# Shaping a minibinder for a DUF4325 protein

A surface that mixes greasy and charged side chains poses a chemical problem: a binder must cover the former while replacing the water it strips from the latter. Our target, a DUF4325 domain-containing protein from Methanobrevibacter, offers such a mixture across its helices and loops.

Target sequence: MINEIKLADTINSNLGMRFAAEDLFNNLINDAPEIVMNFENVNFMSRSFAQEYVYQKEKNNSITIIEKNMPQNVKEMINIVISSLDD

Starting minibinder, 75 residues: SQRELREALQALIDEPELSEEETEAGIEIARKIAGTPEGREVIYALYQKLPNNISAQPILDRILDEAGEAERAAQ

Structure prediction before any mutation:
């Protein structure tokens, strides 16, 4: 049972608000072992969205999240947020 | 008006570079237009113009988060 979520269609091409990341995970199917997060047509991710997204992935560590089509700027923001968590 | 504010912010975004004063003006406009989806789209463009501005980015983050919380509360 694989669920794919097209983030630009489900949320917005610009992932700019923390609450949208929270809502994304609150609406997941609990029993799905794998979810594909498809970043096609995503232009931008804010730091606060990235913080919530990373937090939610850690909180929901029983779900395997596969990320597709992630633009380089989004990868860089995620890496910045992950690096800040070591403190 | 909201349209005039969005257009003013877009004009700043269209500049090749923003001075410190123009950045502050853009942030003040962002505070006023964040309540609508149309306004937020312009704020995202401002955000992307200032990716390395360590003073502005946290402020824009807060503006967008507060607008999202207000929108959720209104539902």
């Amino acid at each position: 049972m694989i669920n794919e979520i097209k983030l630009a269609d489900t949320i917005n091409s610009n992932l700019g608000m923390r609450f949208a990341a929270e809502d994304l995970f609150n609406n997941l199917i609990n029993d799905a072992p794998e979810i594909v997060m498809n970043f096609e047509n995503v232009n931008f991710m804010s730091r606060s969205f990235a913080q919530e997204y990373v937090y939610q992935k850690e909180k929901n560590n029983s779900i395997t999240i596969i990320e597709k089509n992630m633009p380089q700027n989004v990868k860089e923001m995620i890496n910045i947020v992950i690096s800040s968590l070591d403190d | 008006s909201q349209r005039e504010l969005r257009e003013a912010l877009q004009a700043l975004i269209d500049e090749p570079e923003l001075s410190e004063e123009e950045t502050e003006a853009g942030i003040e406009i962002a505070r006023k237009i964040a309540g609508t989806p149309e306004g937020r789209e312009v704020i995202y463009a401002l955000y992307q113009k200032l990716p390395n501005n360590i003073s502005a980015q946290p402020i824009l983050d807060r503006i967008l988060d507060e607008a999202g919380e207000a929108e959720r509360a209104a539902q």

Every structure and binding effect here is computed, and none is an experimental measurement. Each round makes substitutions in the binder and compares the result with the running best.

## Round 1: Tyr47Ala/Pro51Gln/Glu71Met

Q: The starting design has no reliable placement on the target, so its contacts are unknown. What comes of changing helix 3 (Tyr47Ala), the following loop (Pro51Gln) and helix 4 (Glu71Met)?

A: Predicted affinity rises sharply, making this the running best. Ala47 rests against target Phe44, Gln51 hydrogen-bonds to target Asn73, and Met71 lies against target Met17 and Phe19. Methionine plausibly suits that greasy patch better than glutamate, though any of the three could be responsible.

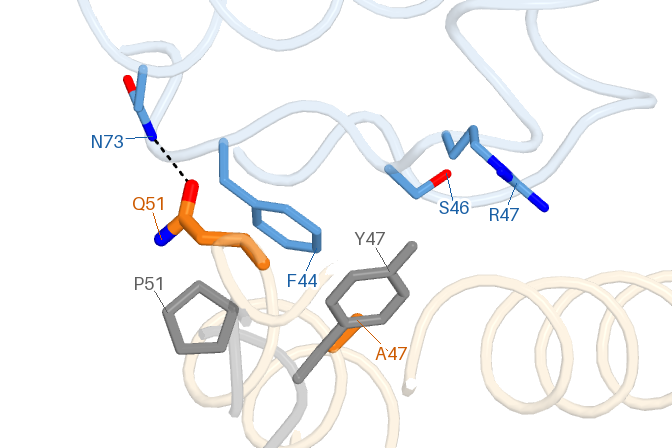
Tyr47Ala and Pro51Gln near target Phe44, Ser46, Arg47 and Asn73, with old side chains gray, new ones orange and target residues blue. In every panel, a dashed line is a polar contact in that particular model; the discussion ignores those that don't recur across predictions.

## Round 2: Glu41His/Gln48Leu/Asp65Tyr

Q: Glu41 grazes target Asn12 and Asn14, Gln48 leans on target Phe44, and Asp65 makes a salt bridge to target Arg18 and a hydrogen bond to target Ser48. How do histidine, leucine and tyrosine compare?

A: The predicted effect is strongly negative, and the binder's placement becomes uncertain. Losing the negative charge beside target Arg18 is a likely contributor.

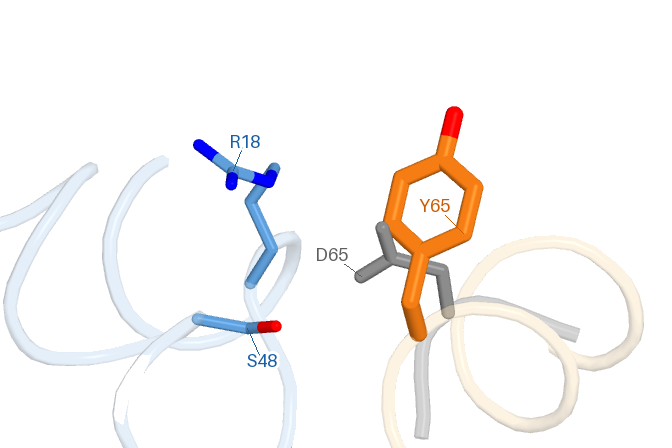
Asp65Tyr beside target Arg18 and Ser48.

## Round 3: Tyr44Glu/Leu64Gln/Arg72Lys

Q: Tyr44 covers target Asn14, Gly16, Met17 and Phe44, while in helix 4 Leu64 meets target Gly16 and Arg72 meets target Phe19. What do glutamate, glutamine and lysine do there?

A: Predicted affinity falls steeply, with no dependable binding position. Replacing a ring and a leucine with polar groups may make the surface around target Gly16 costlier to cover.

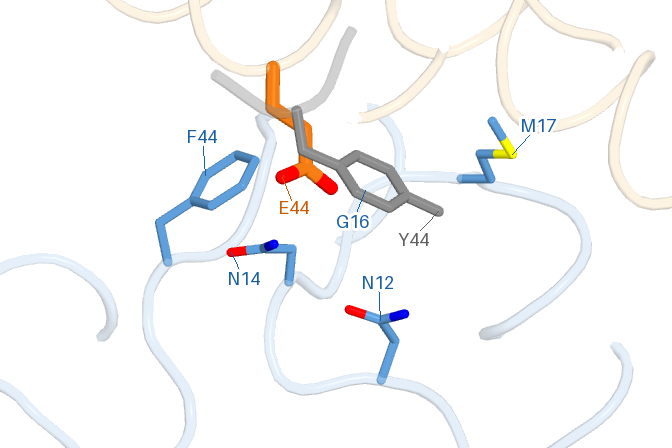
Tyr44Glu, overlaid on the earlier pose, with target Asn12, Asn14, Gly16, Met17 and Phe44.

## Round 4: Asn52Tyr/Ile59Glu

Q: Loop residue Asn52 only brushes target Glu76, and Ile59 in helix 4 makes no lasting contact. What follows from Asn52Tyr/Ile59Glu?

A: The predicted effect is positive, and both substitutions join the running best. Tyr52 lies against target Glu76 and hydrogen-bonds to it, probably helped by its longer reach, while Glu59 stays clear of the target. Elsewhere, Arg72 gains a salt bridge to target Glu22 and Tyr44 leaves target Phe44.

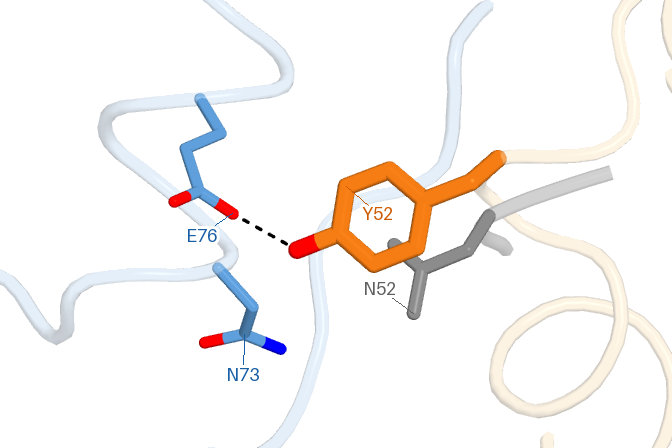
Asn52Tyr near target Asn73 and Glu76.

## Round 5: Tyr44Leu/Tyr52Arg

Q: Tyr44 sits on target Asn14 and Gly16, and Tyr52 engages target Glu76. What happens with leucine and arginine in their places?

A: Predicted affinity falls a long way. Yet Leu44 keeps those contacts and adds target Met17, and Arg52 forms a salt bridge with target Glu76. Gln48 does lose a hydrogen bond to target Asn43, but the contacts hardly explain so large a drop.

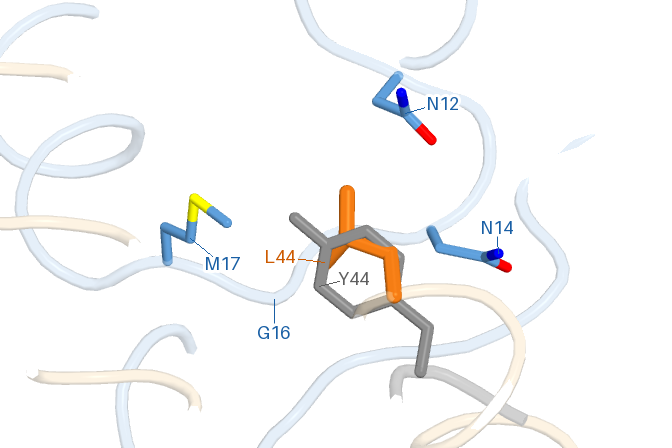
Tyr44Leu with target Asn12, Asn14, Gly16 and Met17.

## Round 6: Glu41Pro/Tyr52His/Asp61Asn

Q: Glu41 skims target Asn12 and Asn14, Tyr52 bonds to target Glu76, and Asp61 in helix 4 forms a salt bridge with target Arg47. How do proline, histidine and asparagine fare?

A: The predicted effect is heavily negative, and the complex is no longer well defined. Asparagine lacks the charge for that bridge, and proline may disturb helix 3.

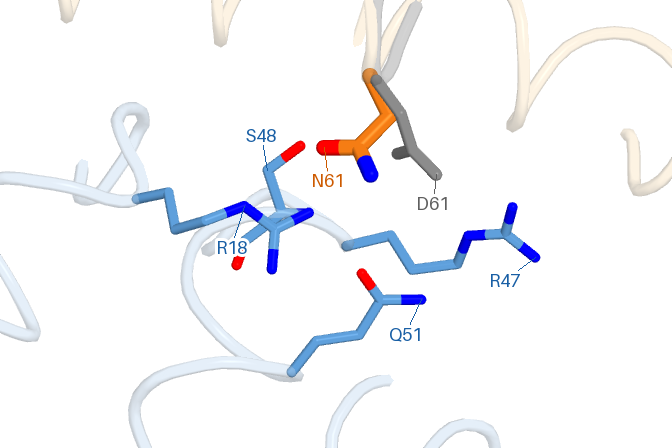
Asp61Asn, overlaid on the earlier pose, with target Arg18, Arg47, Ser48 and Gln51.

## Round 7: Glu4Arg/Ala56Val/Asp61Glu

Q: Glu4 in helix 1 and Ala56 in helix 4 have no regular target partner, whereas Asp61 pairs with target Arg47. What do arginine, valine and glutamate bring?

A: Predicted affinity falls sharply, and no clear docking emerges. Glu61 keeps the charge, so its extra length may misplace the carboxylate. Alternatively, branched Val56 may sit poorly in its helix.

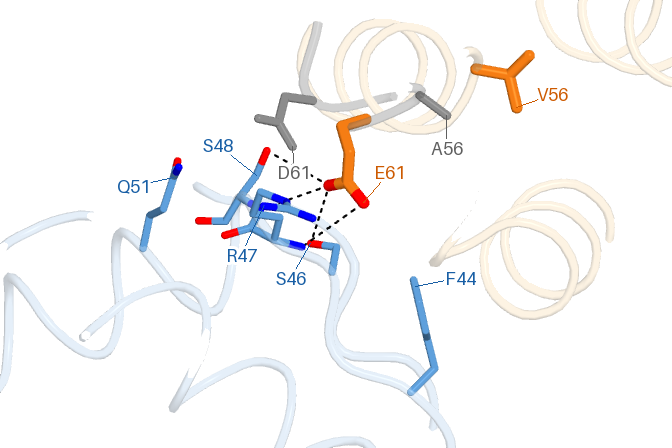
Asp61Glu and Ala56Val near target Phe44, Ser46, Arg47, Ser48 and Gln51.

## Round 8: Gln57His/Met71Leu

Q: In helix 4, Gln57 rests along target Arg47, and Met71 touches target Met17 and Phe19. How do histidine and leucine serve there?

A: The predicted effect is strongly negative, leaving the placement in doubt. Leucine is still hydrophobic, so shape may matter: both replacements are less flexible than the originals.

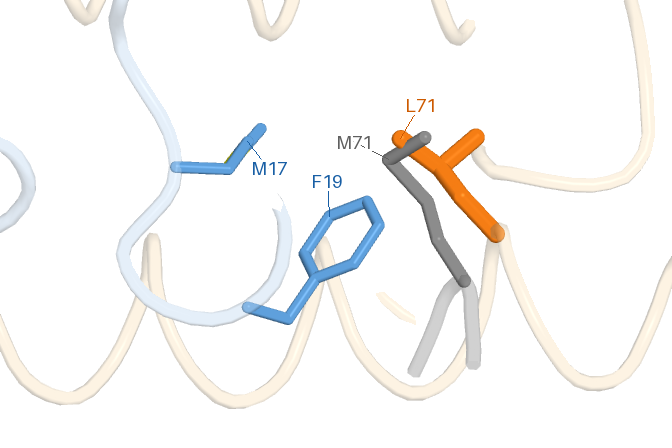
Met71Leu beside target Met17 and Phe19.

## Round 9: Tyr44Arg/Ala47Phe/Gln48Arg

Q: Tyr44 covers target Asn14 and Gly16, Ala47 and Gln48 touch target Phe44, and Gln48 also bonds to target Asn43. What if they become arginine, phenylalanine and arginine?

A: Predicted affinity falls far below the running best, without a trustworthy pose. Added bulk and charge may keep helix 3 from approaching the target's loops.

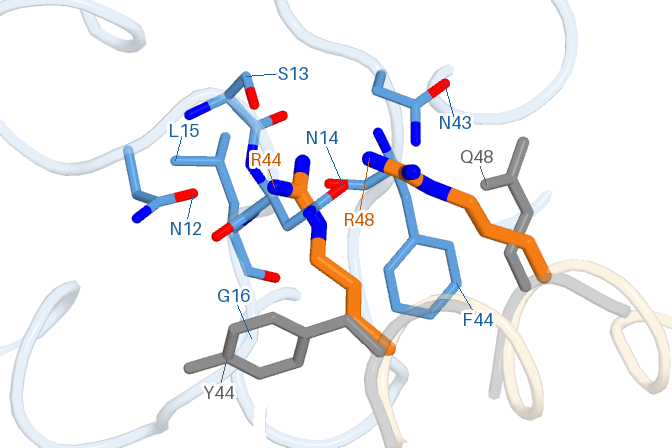
Tyr44Arg and Gln48Arg, overlaid on the earlier pose, with target Asn12 through Gly16, Asn43 and Phe44.

## Round 10: Glu15Lys/Gln48Lys/Ser55Glu

Q: Glu15, in a loop, and Ser55, in helix 4, lack steady target contacts, while Gln48 meets target Asn43 and Phe44. What do Glu15Lys, Gln48Lys and Ser55Glu change?

A: Predicted affinity rises, and all three carry forward. Lys48 keeps the earlier contacts and also lies along target Asn43, though Met71 loses target Phe19. Lysine's slender chain may fit well here, but Lys15 and Glu55 could help without touching the target.

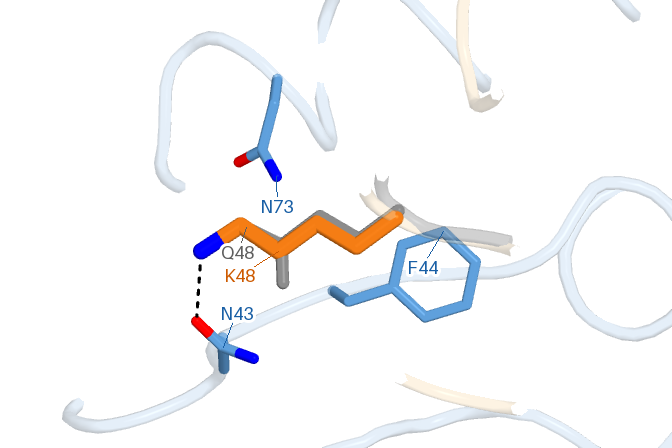
Gln48Lys near target Asn43, Phe44 and Asn73.

## Round 11: Glu41Asp/Ala47Gln/Arg72His

Q: Glu41 grazes target Asn12 and Asn14, Ala47 meets target Phe44, and Arg72 pairs with target Glu22. What about aspartate, glutamine and histidine?

A: The predicted effect is markedly negative. Asp41 hydrogen-bonds to target Asn12 and Gln47 to the backbone of target Gly16, while His72 touches target Phe19 in place of the salt bridge. Gln51 loses its bond to target Asn73, and Tyr52 and Asp61 lose packing, suggesting an unfavorable shift of the binder.

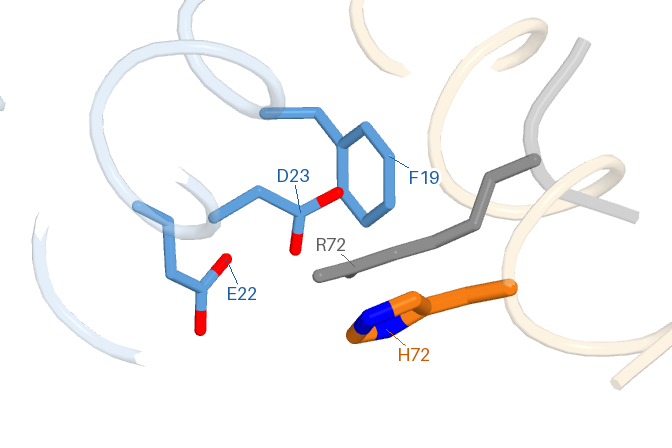
Arg72His with target Phe19, Glu22 and Asp23.

## Round 12: Ala47Met/Gln57Asp

Q: Ala47 touches target Phe44, and Gln57 touches target Arg47. How do methionine and aspartate perform?

A: Predicted affinity falls steeply, and the docking becomes unreliable. Methionine may crowd target Phe44, or aspartate, despite its complementary charge, may be too short to lie along target Arg47.

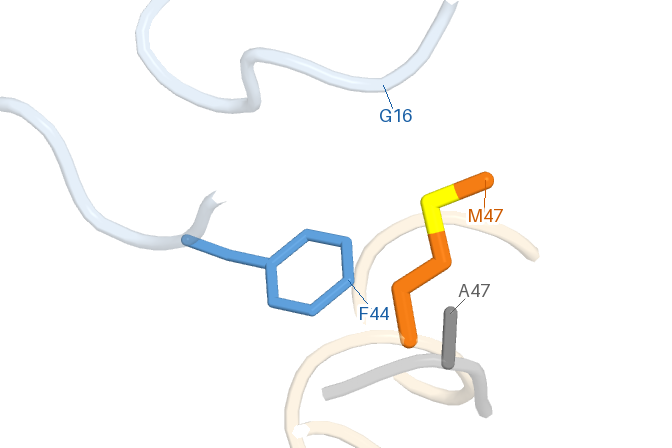
Ala47Met, overlaid on the earlier pose, with target Gly16 and Phe44.

## Round 13: Ala47Tyr/Tyr52Asn/Pro58Asn

Q: Ala47 meets target Phe44, Tyr52 meets target Asn73 and Glu76, and Pro58 in helix 4 brushes target Arg47. What results from tyrosine at 47 and asparagine at 52 and 58?

A: The predicted effect is negative and large. Tyr47 touches target Phe44 and Ser46 and bonds to the backbone of target Arg47, a residue Asn58 also bonds to. However, Asn52 has no steady partner, Lys48 loses target Asn43, and Gln51 loses its bond to target Asn73. These losses apparently outweigh the gains.

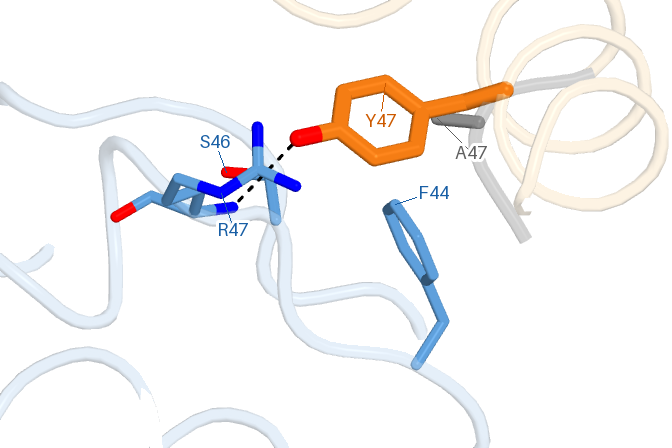
Ala47Tyr with target Phe44, Ser46 and Arg47.

## Round 14: Lys48Gln/Gln51Pro/Gln57Arg

Q: Lys48 engages target Asn43 and Phe44, Gln51 bonds to target Asn73, and Gln57 lies against target Arg47. Where do glutamine, proline and arginine lead?

A: Predicted affinity falls sharply, with no convincing placement. Gln48 served in earlier running bests, so the likelier causes are Pro51, which cannot donate a hydrogen bond, and Arg57, which may repel target Arg47.

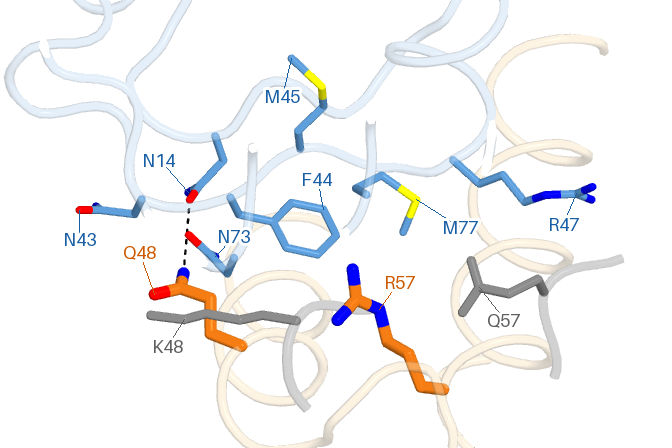
Lys48Gln and Gln57Arg with target Asn14, Asn43, Phe44, Met45, Arg47, Asn73 and Met77.

## Round 15: Lys48Arg/Gly68Lys

Q: Lys48 contacts target Asn43 and Phe44, and Gly68 in helix 4 skims target Met17 and Phe19. What do arginine and lysine do here?

A: The predicted effect is strongly negative, and the binder finds no definite position. Arginine's broad tip may fit poorly, or Lys68 may collide with the target where glycine left room.

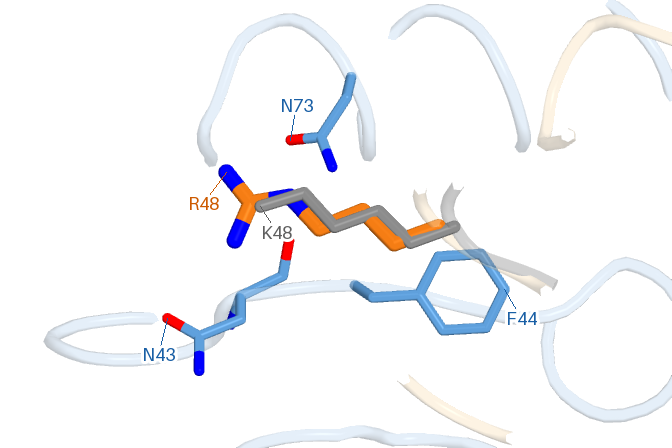
Lys48Arg near target Asn43, Phe44 and Asn73.

## Round 16: Glu4Arg/Ala47Tyr/Gln51Asn

Q: Glu4 has no steady target contact, Ala47 touches target Phe44, and Gln51 bonds to target Asn73. How do arginine, tyrosine and asparagine compare?

A: Predicted affinity falls substantially. Arg4 stays clear of the target, Tyr47 repeats its round 13 contacts, and Asn51 merely grazes target Met77. Tyr52 loses packing against target Glu76, and Lys48 again loses target Asn43, hinting that a ring at 47 displaces helix 3.

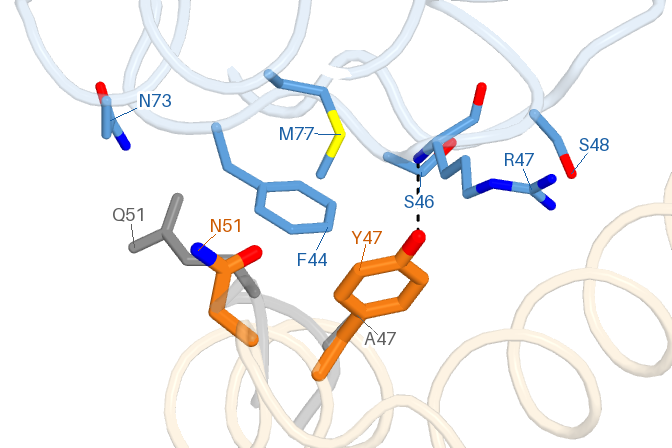
Ala47Tyr and Gln51Asn with target Phe44, Ser46, Arg47, Ser48, Asn73 and Met77.

## The final design

The overall best comes from round 10 and carries the substitutions of rounds 1, 4 and 10. Its predicted affinity is far above that of the start, and its interface is modelled with confidence.

Final sequence: SQRELREALQALIDKPELSEEETEAGIEIARKIAGTPEGREVIYALAKKLQYNIEAQPELDRILDEAGEAMRAAQ

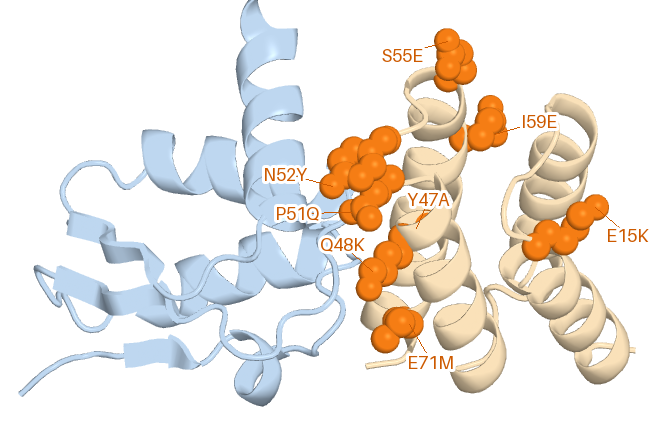
The final complex, with the target pale blue, the binder pale orange and side chains that differ from the start as orange spheres.

## What this target wants

Since no substitution was tried alone, each preference is an inference. On helix 3, the predictions favor small Ala47 against target Phe44, aromatic Tyr44 over target Asn14 and Gly16, and slender Lys48 reaching target Asn43. In the following loop, they favor long hydrogen bond donors: Gln51 for target Asn73 and Tyr52 for target Glu76.

On helix 4, they favor short acids, with Asp61 and Asp65 pairing with target Arg47 and Arg18 and both bonding to target Ser48. Neutral Gln57 lies along target Arg47, Arg72 pairs with target Glu22, and flexible Met71 joins helix 3's Arg40 against target Met17.

The predictions argue against bulk at binder positions 47 and 68, arginine at 48, proline at 51, and altering either aspartate. New hydrogen bonds and salt bridges also appear in designs with much lower predicted affinity, so weigh each added contact against what it displaces.